# Side-chain recognition between a minibinder and ethylmalonyl-CoA decarboxylase

A lone phenylalanine stands out in this binding site on ethylmalonyl-CoA decarboxylase, a surface of loops and helices that mixes nonpolar and charged side chains. Facing it is a helical minibinder of 66 residues.

Target sequence: MKDLRLEIDGGVATLVIDRPQARNALARQTMRELDDALGSIHETGARVLVIRGAGERAFCAGGDLKELENIRSEAGAADMAREMRTTLDRIPQLRIPVIAALNGDAFGGGAELAVACDFRVAARHARIGFAQISLGLMPAWGASERLAALVGRGHALYMLFTGEVMSAAKARKLGLVEAVCPTESFDDALRNLAQTIATAPEAALAGIKASVNAVRPHHNPEFADDTIAAFAKTWADPAHWDAVEKMERQRRKK

Starting binder: MIDLDKILDEVNESIENGTFSEEAQYVRMLLNMIAIGGLDEDELEEQTEGMSDEEVLQFVKDFFDE

The predicted pose of the binder on its target:
Amino acid sequence: MKDLRLEIDGGVATLVIDRPQARNALARQTMRELDDALGSIHETGARVLVIRGAGERAFCAGGDLKELENIRSEAGAADMAREMRTTLDRIPQLRIPVIAALNGDAFGGGAELAVACDFRVAARHARIGFAQISLGLMPAWGASERLAALVGRGHALYMLFTGEVMSAAKARKLGLVEAVCPTESFDDALRNLAQTIATAPEAALAGIKASVNAVRPHHNPEFADDTIAAFAKTWADPAHWDAVEKMERQRRKK
Amino acid sequence: MIDLDKILDEVNESIENGTFSEEAQYVRMLLNMIAIGGLDEDELEEQTEGMSDEEVLQFVKDFFDE
């Protein structure tokens, strides 16, 4: 692995997104490595998977926009979205608990990765936001339905329509994050939690996860395809590319 | 170090009807720009070094109103 690191300590596997110079954004290579790691995690013997970012500033800042903006067609955008939704859909299907450890900011596709995990533990300084609307986009990787399931329809729409960036404390209050830890003790708190869960019998962990996941809202197979198509239209829309140009002009004002 | 979340909370608490105040909206706009990668937060911290919270609010307002 080049963009990711996998660290195993006892029964805990920690998958680290290690692109701190890019605020742990997901390039195409990073996305492939994530898919491979999730697909083969059972070979490690891990009892718990923790996903986090390298450093303290970011969990994941989303898709690597400089790279992804090279996708100019609606069909290419749909393909990218389908691949990443398939990757993230592996997470609820894993037999082990998967913790999103928000060591720092989770934005855009990074926030989508966080809500695809079984639950989230955040450092107090972490910020969470689904700001895709500021680029003229809807979420590409399944956050709409996952967010609505976590916080309810009204909060989900408010977050997605406004692109609001939230503190960890606010996210906890709204049910988006299950626990918040002081920044200085986050690593220790995370380690203790993961090790405690890892001591539980594997059959119990798998059974709990499967039974809770079986309560999920009904989806027909067309829901994912329709959502992917809708995302791809926003990617191809001139409004998206106008927003990208405006963002680049704002950066150059410095 | 600038703490935009703290400033936003203080604005919302101290201003009558502060939830949707003009100042709160400017801070939220700045946070959204950071979230999409349109603004480098390290550079922002350098530009606001030594400023009071009130001075930071005015800096943010000026940033978007130019």
């Amino acid at each position: 692995m080049k963009d990711l690191r996998l660290e195993i300590d006892g029964g805990v596997a920690t998958l680290v997104i290690d692109r701190p110079q890019a605020r742990n954004a997901l390039a195409r290579q990073t996305m492939r490595e994530l898919d491979d790691a999730l697909g083969s995690i059972h070979e490690t013997g891990a009892r718990v998977l923790v996903i986090r970012g390298a450093g303290e500033r970011a969990f994941c800042a989303g898709g690597d926009l400089k790279e992804l903006e090279n996708i100019r067609s609606e069909a290419g955008a749909a393909d990218m979205a389908r691949e990443m939704r398939t990757t993230l859909d592996r997470i609820p299907q894993l037999r082990i608990p998967v913790i999103a450890a928000l060591n720092g900011d989770a934005f855009g596709g990074g926030a989508e990765l966080a809500v695809a995990c079984d639950f989230r533990v955040a450092a107090r300084h972490a910020r969470i936001g689904f700001a895709q609307i500021s680029l003229g986009l809807m979420p590409a990787w399944g956050a709409s339905e996952r967010l609505a399931a976590l916080v309810g329809r009204g909060h989900a729409l408010y977050m997605l329509f406004t692109g609001e960036v939230m503190s960890a404390a606010k996210a906890r209050k709204l049910g988006l994050v299950e626990a918040v830890c002081p920044t200085e003790s986050f690593d220790d708190a995370l380690r203790n939690l993961a090790q405690t869960i890892a001591t539980a019998p594997e059959a119990a962990l798998a059974g709990i996860k499967a039974s809770v996941n079986a309560v999920r809202p009904h989806h027909n197979p067309e829901f994912a395809d329709d959502t992917i198509a809708a995302f791809a239209k926003t990617w191809a829309d001139p409004a998206h590319w106008d927003a990208v140009e405006k963002m680049e002009r704002q950066r150059r004002k410095k | 170090m600038i703490d935009l979340d703290k400033i936003l909370d203080e604005v919302n608490e101290s201003i009558e009807n502060g939830t949707f105040s003009e100042e709160a909206q400017y801070v939220r706009m700045l946070l959204n720009m950071i979230a999409i990668g349109g603004l480098d937060e390290d550079e922002l911290e350098e530009q606001t070094e030594g400023m009071s919270d009130e001075e930071v609010l005015q800096f943010v307002k000026d940033f978007f109103d130019e």

At the start, binder helix 2 places A35 against that phenylalanine, F107, and I36 among target A131, S134, L135 and M247. Binder L31 rests on target V165, and N32 hydrogen-bonds to the backbone of target T162. In helix 3, E41, D42 and E43 pair with target R127, R57 and K254, respectively.

Each candidate is made from, and compared with, the current lead, the best design so far. All structures and shifts in binding are computed predictions, untested by experiment.

## Candidate 1: L8I and R28Q

With L8I and R28Q, predicted affinity is essentially unchanged. Neither original residue holds a steady contact. Q28 in helix 2 now meets target E164 and hydrogen-bonds to the V165 backbone, while I8 in helix 1 grazes target R127. Binder I36 loses target A131, perhaps offsetting the gain.

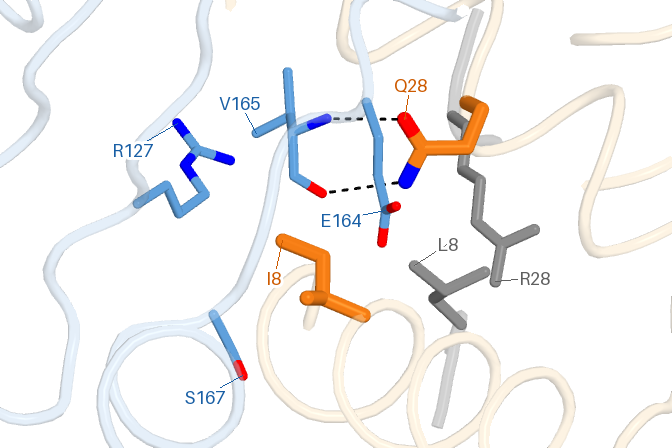
L8I and R28Q near target R127, E164 and V165, with the old binder overlaid on the new pose, old side chains gray, new ones orange and target residues blue. These views use one predicted model apiece and draw its polar contacts as dashes; the text counts only contacts that most of the models share.

## Candidate 2: I36T and E41P

The pair I36T and E41P ranks worse, and no reliable pose emerges. Threonine offers less nonpolar surface to target L135 and M247; proline removes the charge that pairs with target R127 and may disturb helix 3. Either could be responsible.

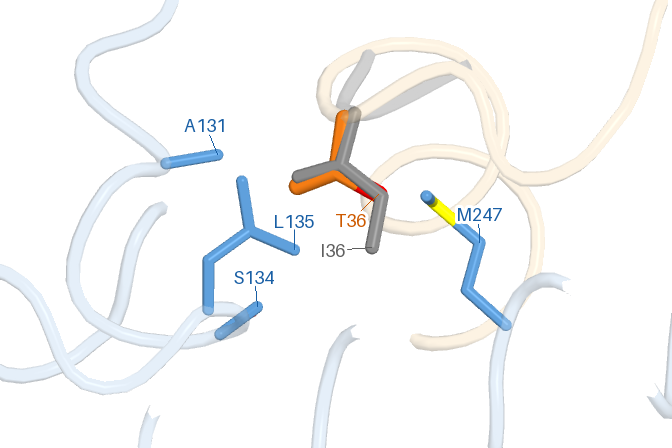
I36T beside target A131, S134, L135 and M247.

## Candidate 3: E10Q and M33Q

E10Q with M33Q leaves the ranking about level. Binder position 10 stays off the interface, and Q33 only brushes target M247 and Q250, where methionine packs. New contacts, from binder E16 to target K173 and binder F63 to target K253, may compensate.

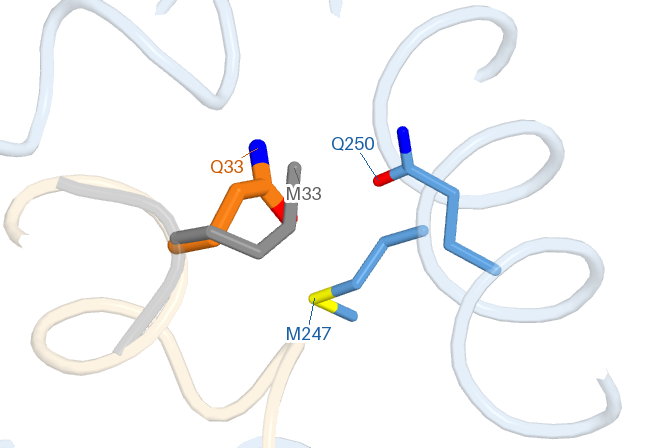
M33Q beside target M247 and Q250.

## Candidate 4: A35R, E41K and E66N

Together, A35R, E41K and E66N sharply decrease predicted affinity, and the binder's placement becomes uncertain. Arginine may crowd target F107, and lysine puts a like charge where glutamate pairs with target R127. The terminal E66 has only a faint contact with target K253 to lose.

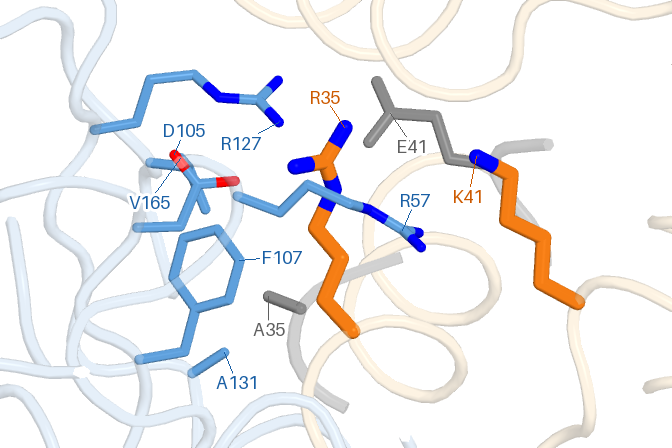
A35R and E41K with target R57, D105, F107 and R127.

## Candidate 5: I15T and E16D

With I15T and E16D, predicted affinity increases. Neither original helix 1 residue engages the target steadily. T15, which has both a hydroxyl and a methyl group, hydrogen-bonds to and packs against target Y158 and E164, while D16 forms salt bridges with target K170 and K173.

Binder N12 also gains hydrogen bonds to target E164 and the backbone of V165 and S167, suggesting that helix 1 settles against this loop. The substitutions share the credit, and this design becomes the current lead.

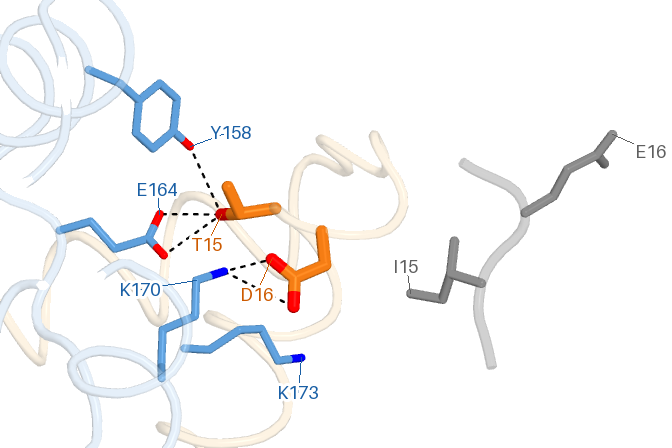
I15T and E16D with target Y158, E164, K170 and K173, the old binder overlaid on the new pose.

## Candidate 6: L8I and R28Q

On this background, L8I and R28Q rank worse. In the current lead, L8 lies against target R127, V165, M166 and S167, and R28 pairs with target E164. The β-branched I8 loses that packing, and Q28 trades the salt bridge for neutral contact with E164 and a hydrogen bond to the V165 backbone. Binder N12 loses its new hydrogen bonds, so helix 1 seems less well seated.

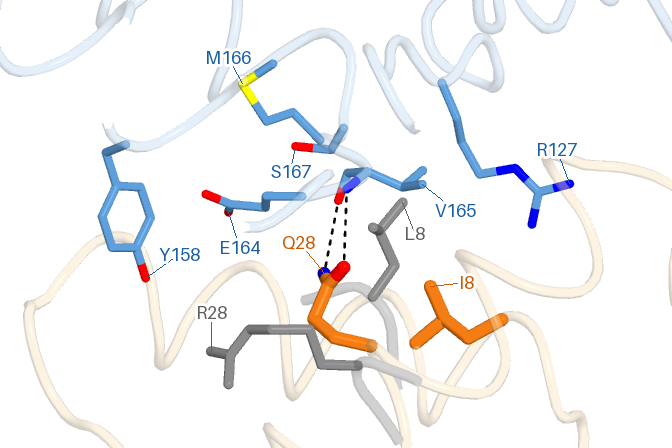
L8I and R28Q with target R127, E164, V165, M166 and S167.

## Candidate 7: L4S and E66Y

L4S with E66Y ranks far worse. Binder position 4 skims target R127 either way. Y66 lies against target Q250 and K253 but gives up the salt bridge to K253, and binder T15 loses its hydrogen bond to target Y158. These changes may not explain so large a drop.

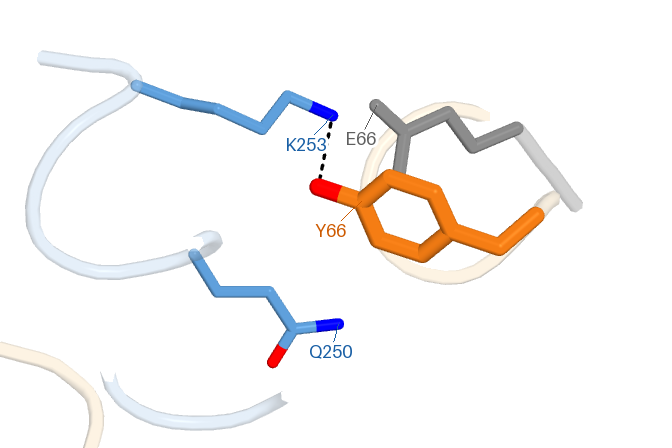
E66Y beside target Q250 and K253.

## Candidate 8: L8I, R28Q and I34V

Combining L8I, R28Q and I34V greatly decreases predicted affinity. The leucine's packing, the arginine's salt bridge and binder N12's hydrogen bonds are again lost. V34 makes a backbone hydrogen bond to target R23, whereas I34 only grazes target R127, which leaves the steeper fall than in candidate 6 unexplained.

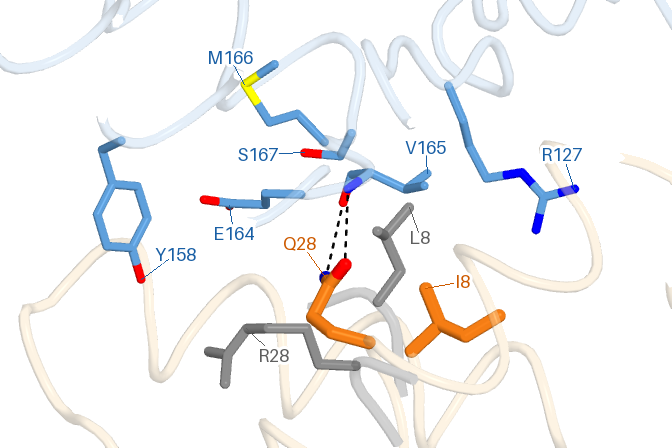
L8I and R28Q facing target R127, Y158 and E164 through S167.

## Candidate 9: N32F and E43Y

N32F and E43Y rank far worse, with no dependable pose. A phenyl ring cannot reproduce N32's hydrogen bond to the target T162 backbone and may be too bulky. E43 has little contact with target K254 in the current lead, so N32F is the likelier, though unproven, cause.

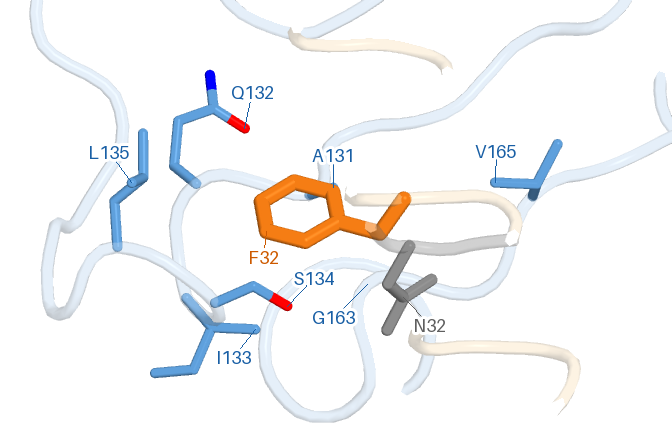
N32F, overlaid on the earlier pose, near target A131, S134, G163 and V165.

## Candidate 10: A35L and I36K

With A35L and I36K, predicted affinity decreases steeply, and the complex cannot be modelled with confidence. Leucine may overfill alanine's space against target F107, while lysine would bring a charge to nonpolar target L135 and M247.

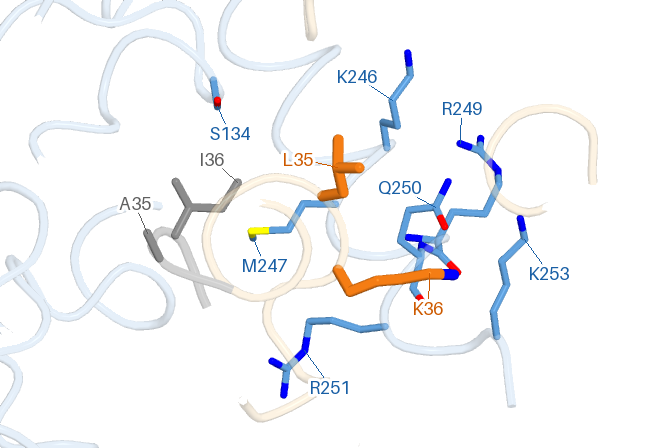
I36K and A35L, overlaid on the earlier pose, near target S134, M247, Q250 and R251.

## Candidate 11: T15W and N32L

T15W plus N32L ranks far worse and leaves the binding mode unresolved. Both replace compact hydrogen-bonding residues with more hydrophobic ones, presumably sacrificing T15's bonds to target Y158 and E164 and N32's bond to target T162.

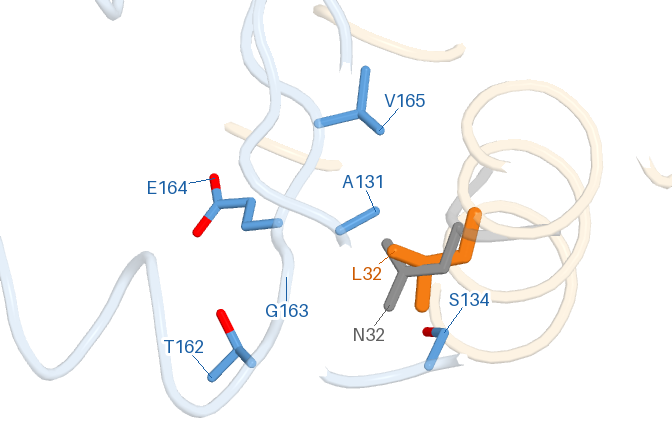
N32L among target A131, S134, T162 and G163.

## Candidate 12: L8I, R28Q and M29K

L8I, R28Q and M29K decrease predicted affinity. Binder position 29 has no lasting contact before or after, and the losses at positions 8, 12 and 28 repeat those of candidate 6. New backbone hydrogen bonds from binder I34 and A35 to target R23 apparently cannot make up for them.

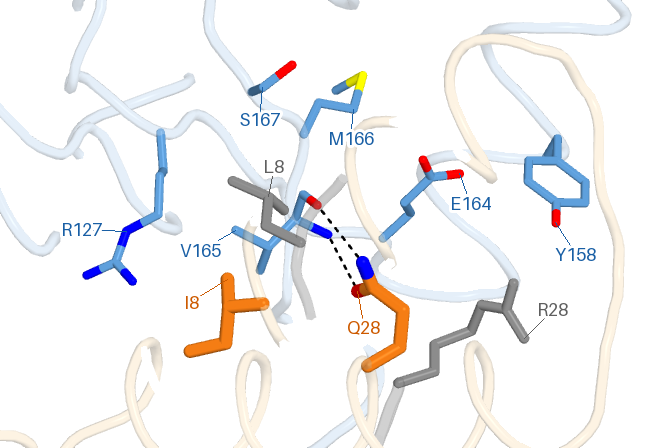
L8I and R28Q near target R127 and E164 through S167.

## Candidate 13: I36T and F63L

The design carrying I36T and F63L ranks worse. T36 keeps target L135 but loses A131, S134 and M247. In helix 4, L63 makes backbone hydrogen bonds to target Q250 and K253 but lacks the ring's packing against them. Both substitutions probably bury less nonpolar surface.

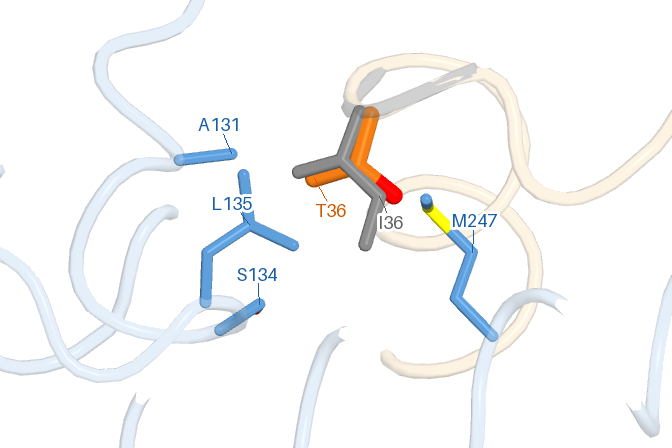
I36T among target A131, S134, L135 and M247.

## Candidate 14: L8I, V27Y and R28Q

L8I, V27Y and R28Q increase predicted affinity and are carried forward. This time I8 retains the leucine's packing with target R127, V165 and S167, and binder D5 gains a salt bridge to R127. Binder N12 sheds some bonds but keeps those to target E164 and the V165 and S167 backbone. Q28 gives up the salt bridge and only brushes target T162 and E164.

V27Y alone separates this design from candidate 6, yet neither valine nor tyrosine holds a steady target contact. It may act indirectly, through the packing of the binder's own helices.

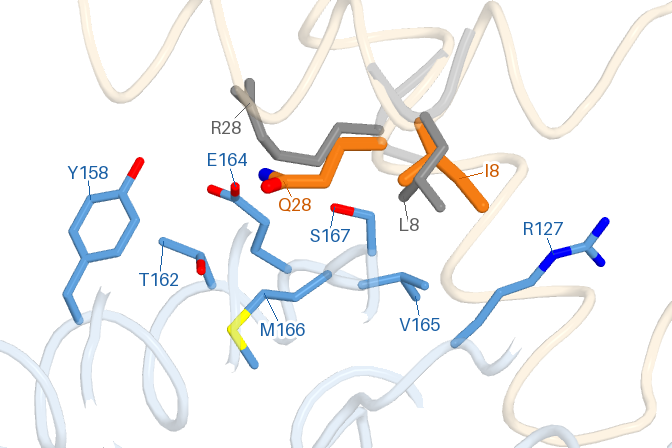
L8I and R28Q near target R127, T162 and E164 through S167.

## Candidate 15: N12R, F20W and E43D

N12R, F20W and E43D together rank worse. R12 exchanges asparagine's hydrogen bonds for a salt bridge to target E164, but sits near the like charge of target K170. Binder V11 and T15 lose E164, suggesting that the long side chain displaces its neighbors. Loop residue W20 gains a hydrogen bond to target Y158, while D43 loses a faint contact with target K254.

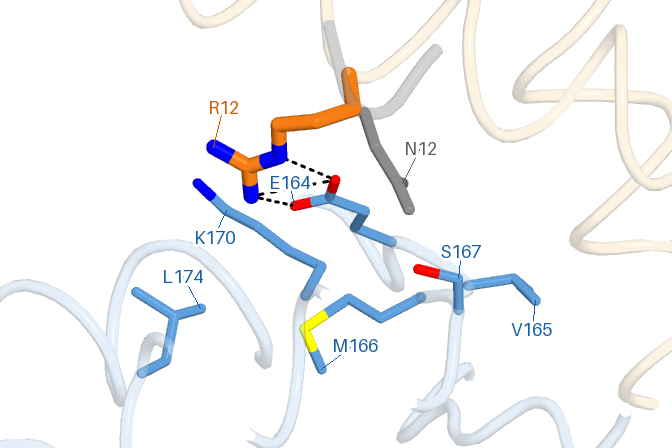
N12R with target E164, V165, S167 and K170.

## Candidate 16: E23D and I34V

E23D with I34V ranks better and becomes the current lead. The contacts of these helix 2 residues do not explain why: binder position 23 stays off the interface, and position 34 still only grazes target R23. The benefit may be indirect, as binder I8 now reaches target M166 and E43 forms a salt bridge with target K254. Given candidate 8, I34V cannot be assumed helpful alone.

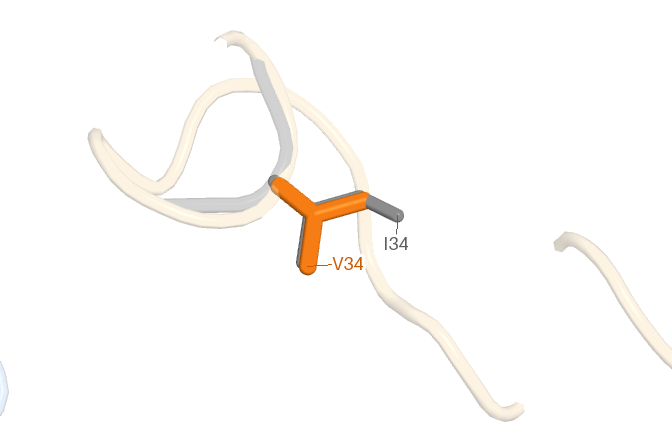
I34V, with no target residue near enough to draw.

## Candidate 17: D16Y, N32W and F63Q

With D16Y, N32W and F63Q, predicted affinity decreases sharply. Y16 forfeits the salt bridge to target K170, and Q63 loses aromatic packing against target Q250 and K253. W32 bonds to the backbone of target T162 and G163 but loses asparagine's hydrogen bond to S134. Its bulk may be why binder I36 parts from target A131 and S134.

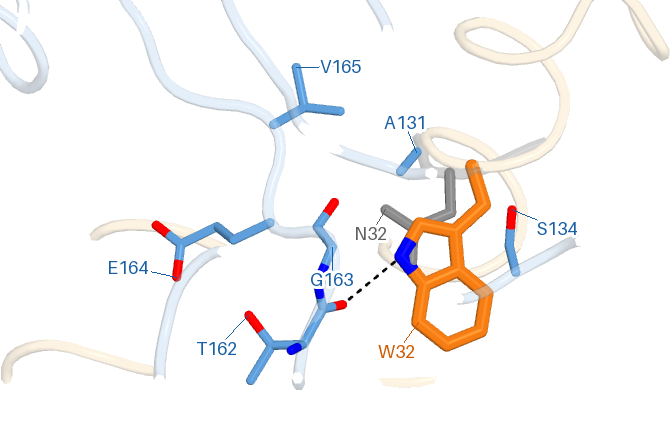
N32W among target A131, S134, T162 and G163.

## Candidate 18: D5Q and E41Q

D5Q and E41Q rank worse. Both original carboxylates form salt bridges with target R127. Q41 keeps a hydrogen bond to it, while Q5 merely skims that region, suggesting that neutral amides are poor replacements for charge here.

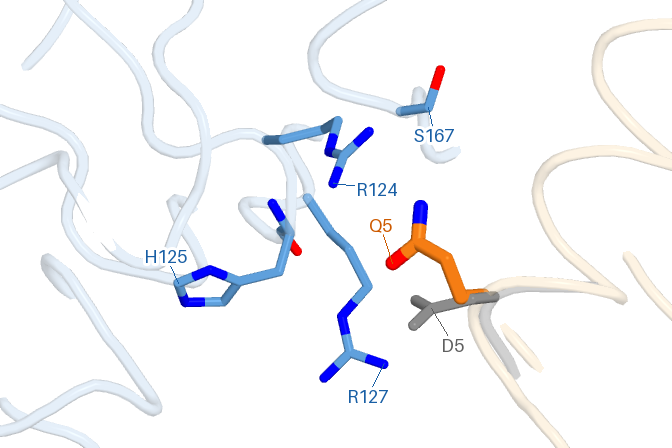
D5Q near target R124, H125, R127 and S167.

## The resulting design

Candidate 16 is the best overall, ranking far better than the start, with a confidently predicted interface. It carries L8I, I15T, E16D, E23D, V27Y, R28Q and I34V.

Final binder: MIDLDKIIDEVNESTDNGTFSEDAQYYQMLLNMVAIGGLDEDELEEQTEGMSDEEVLQFVKDFFDE

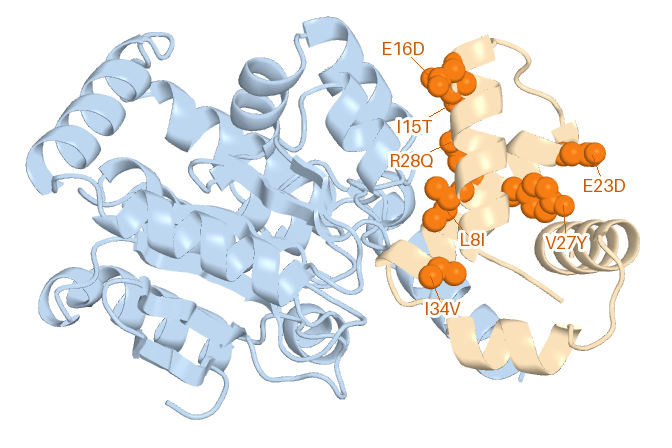
The final complex, with the target pale blue, the binder pale orange and side chains that differ from the start as orange spheres.

## What this target wants from a binder

On helix 2, the predictions favor a close fit: nonpolar L31 against target V165, small A35 against F107, hydrophobic I36 against L135 and M247, and a compact amide, N32, bonding to S134 and T162. On helix 1, they favor short polar N12 and T15 around target E164, with an aliphatic residue seated at position 8. The L8I and R28Q pair ranks better only alongside V27Y.

Around this core, the favored design matches binder acids to target bases: D5 and E41 to R127, D16 to K170, D42 to R57, E43 to K254 and E66 to K253, where aromatic F63 also packs. Although the substitutions come in groups, the predictions argue against bulk at binder positions 12, 15, 32 and 35, polarity at 36, loss of the ring at 63, and neutralizing or reversing the paired acids.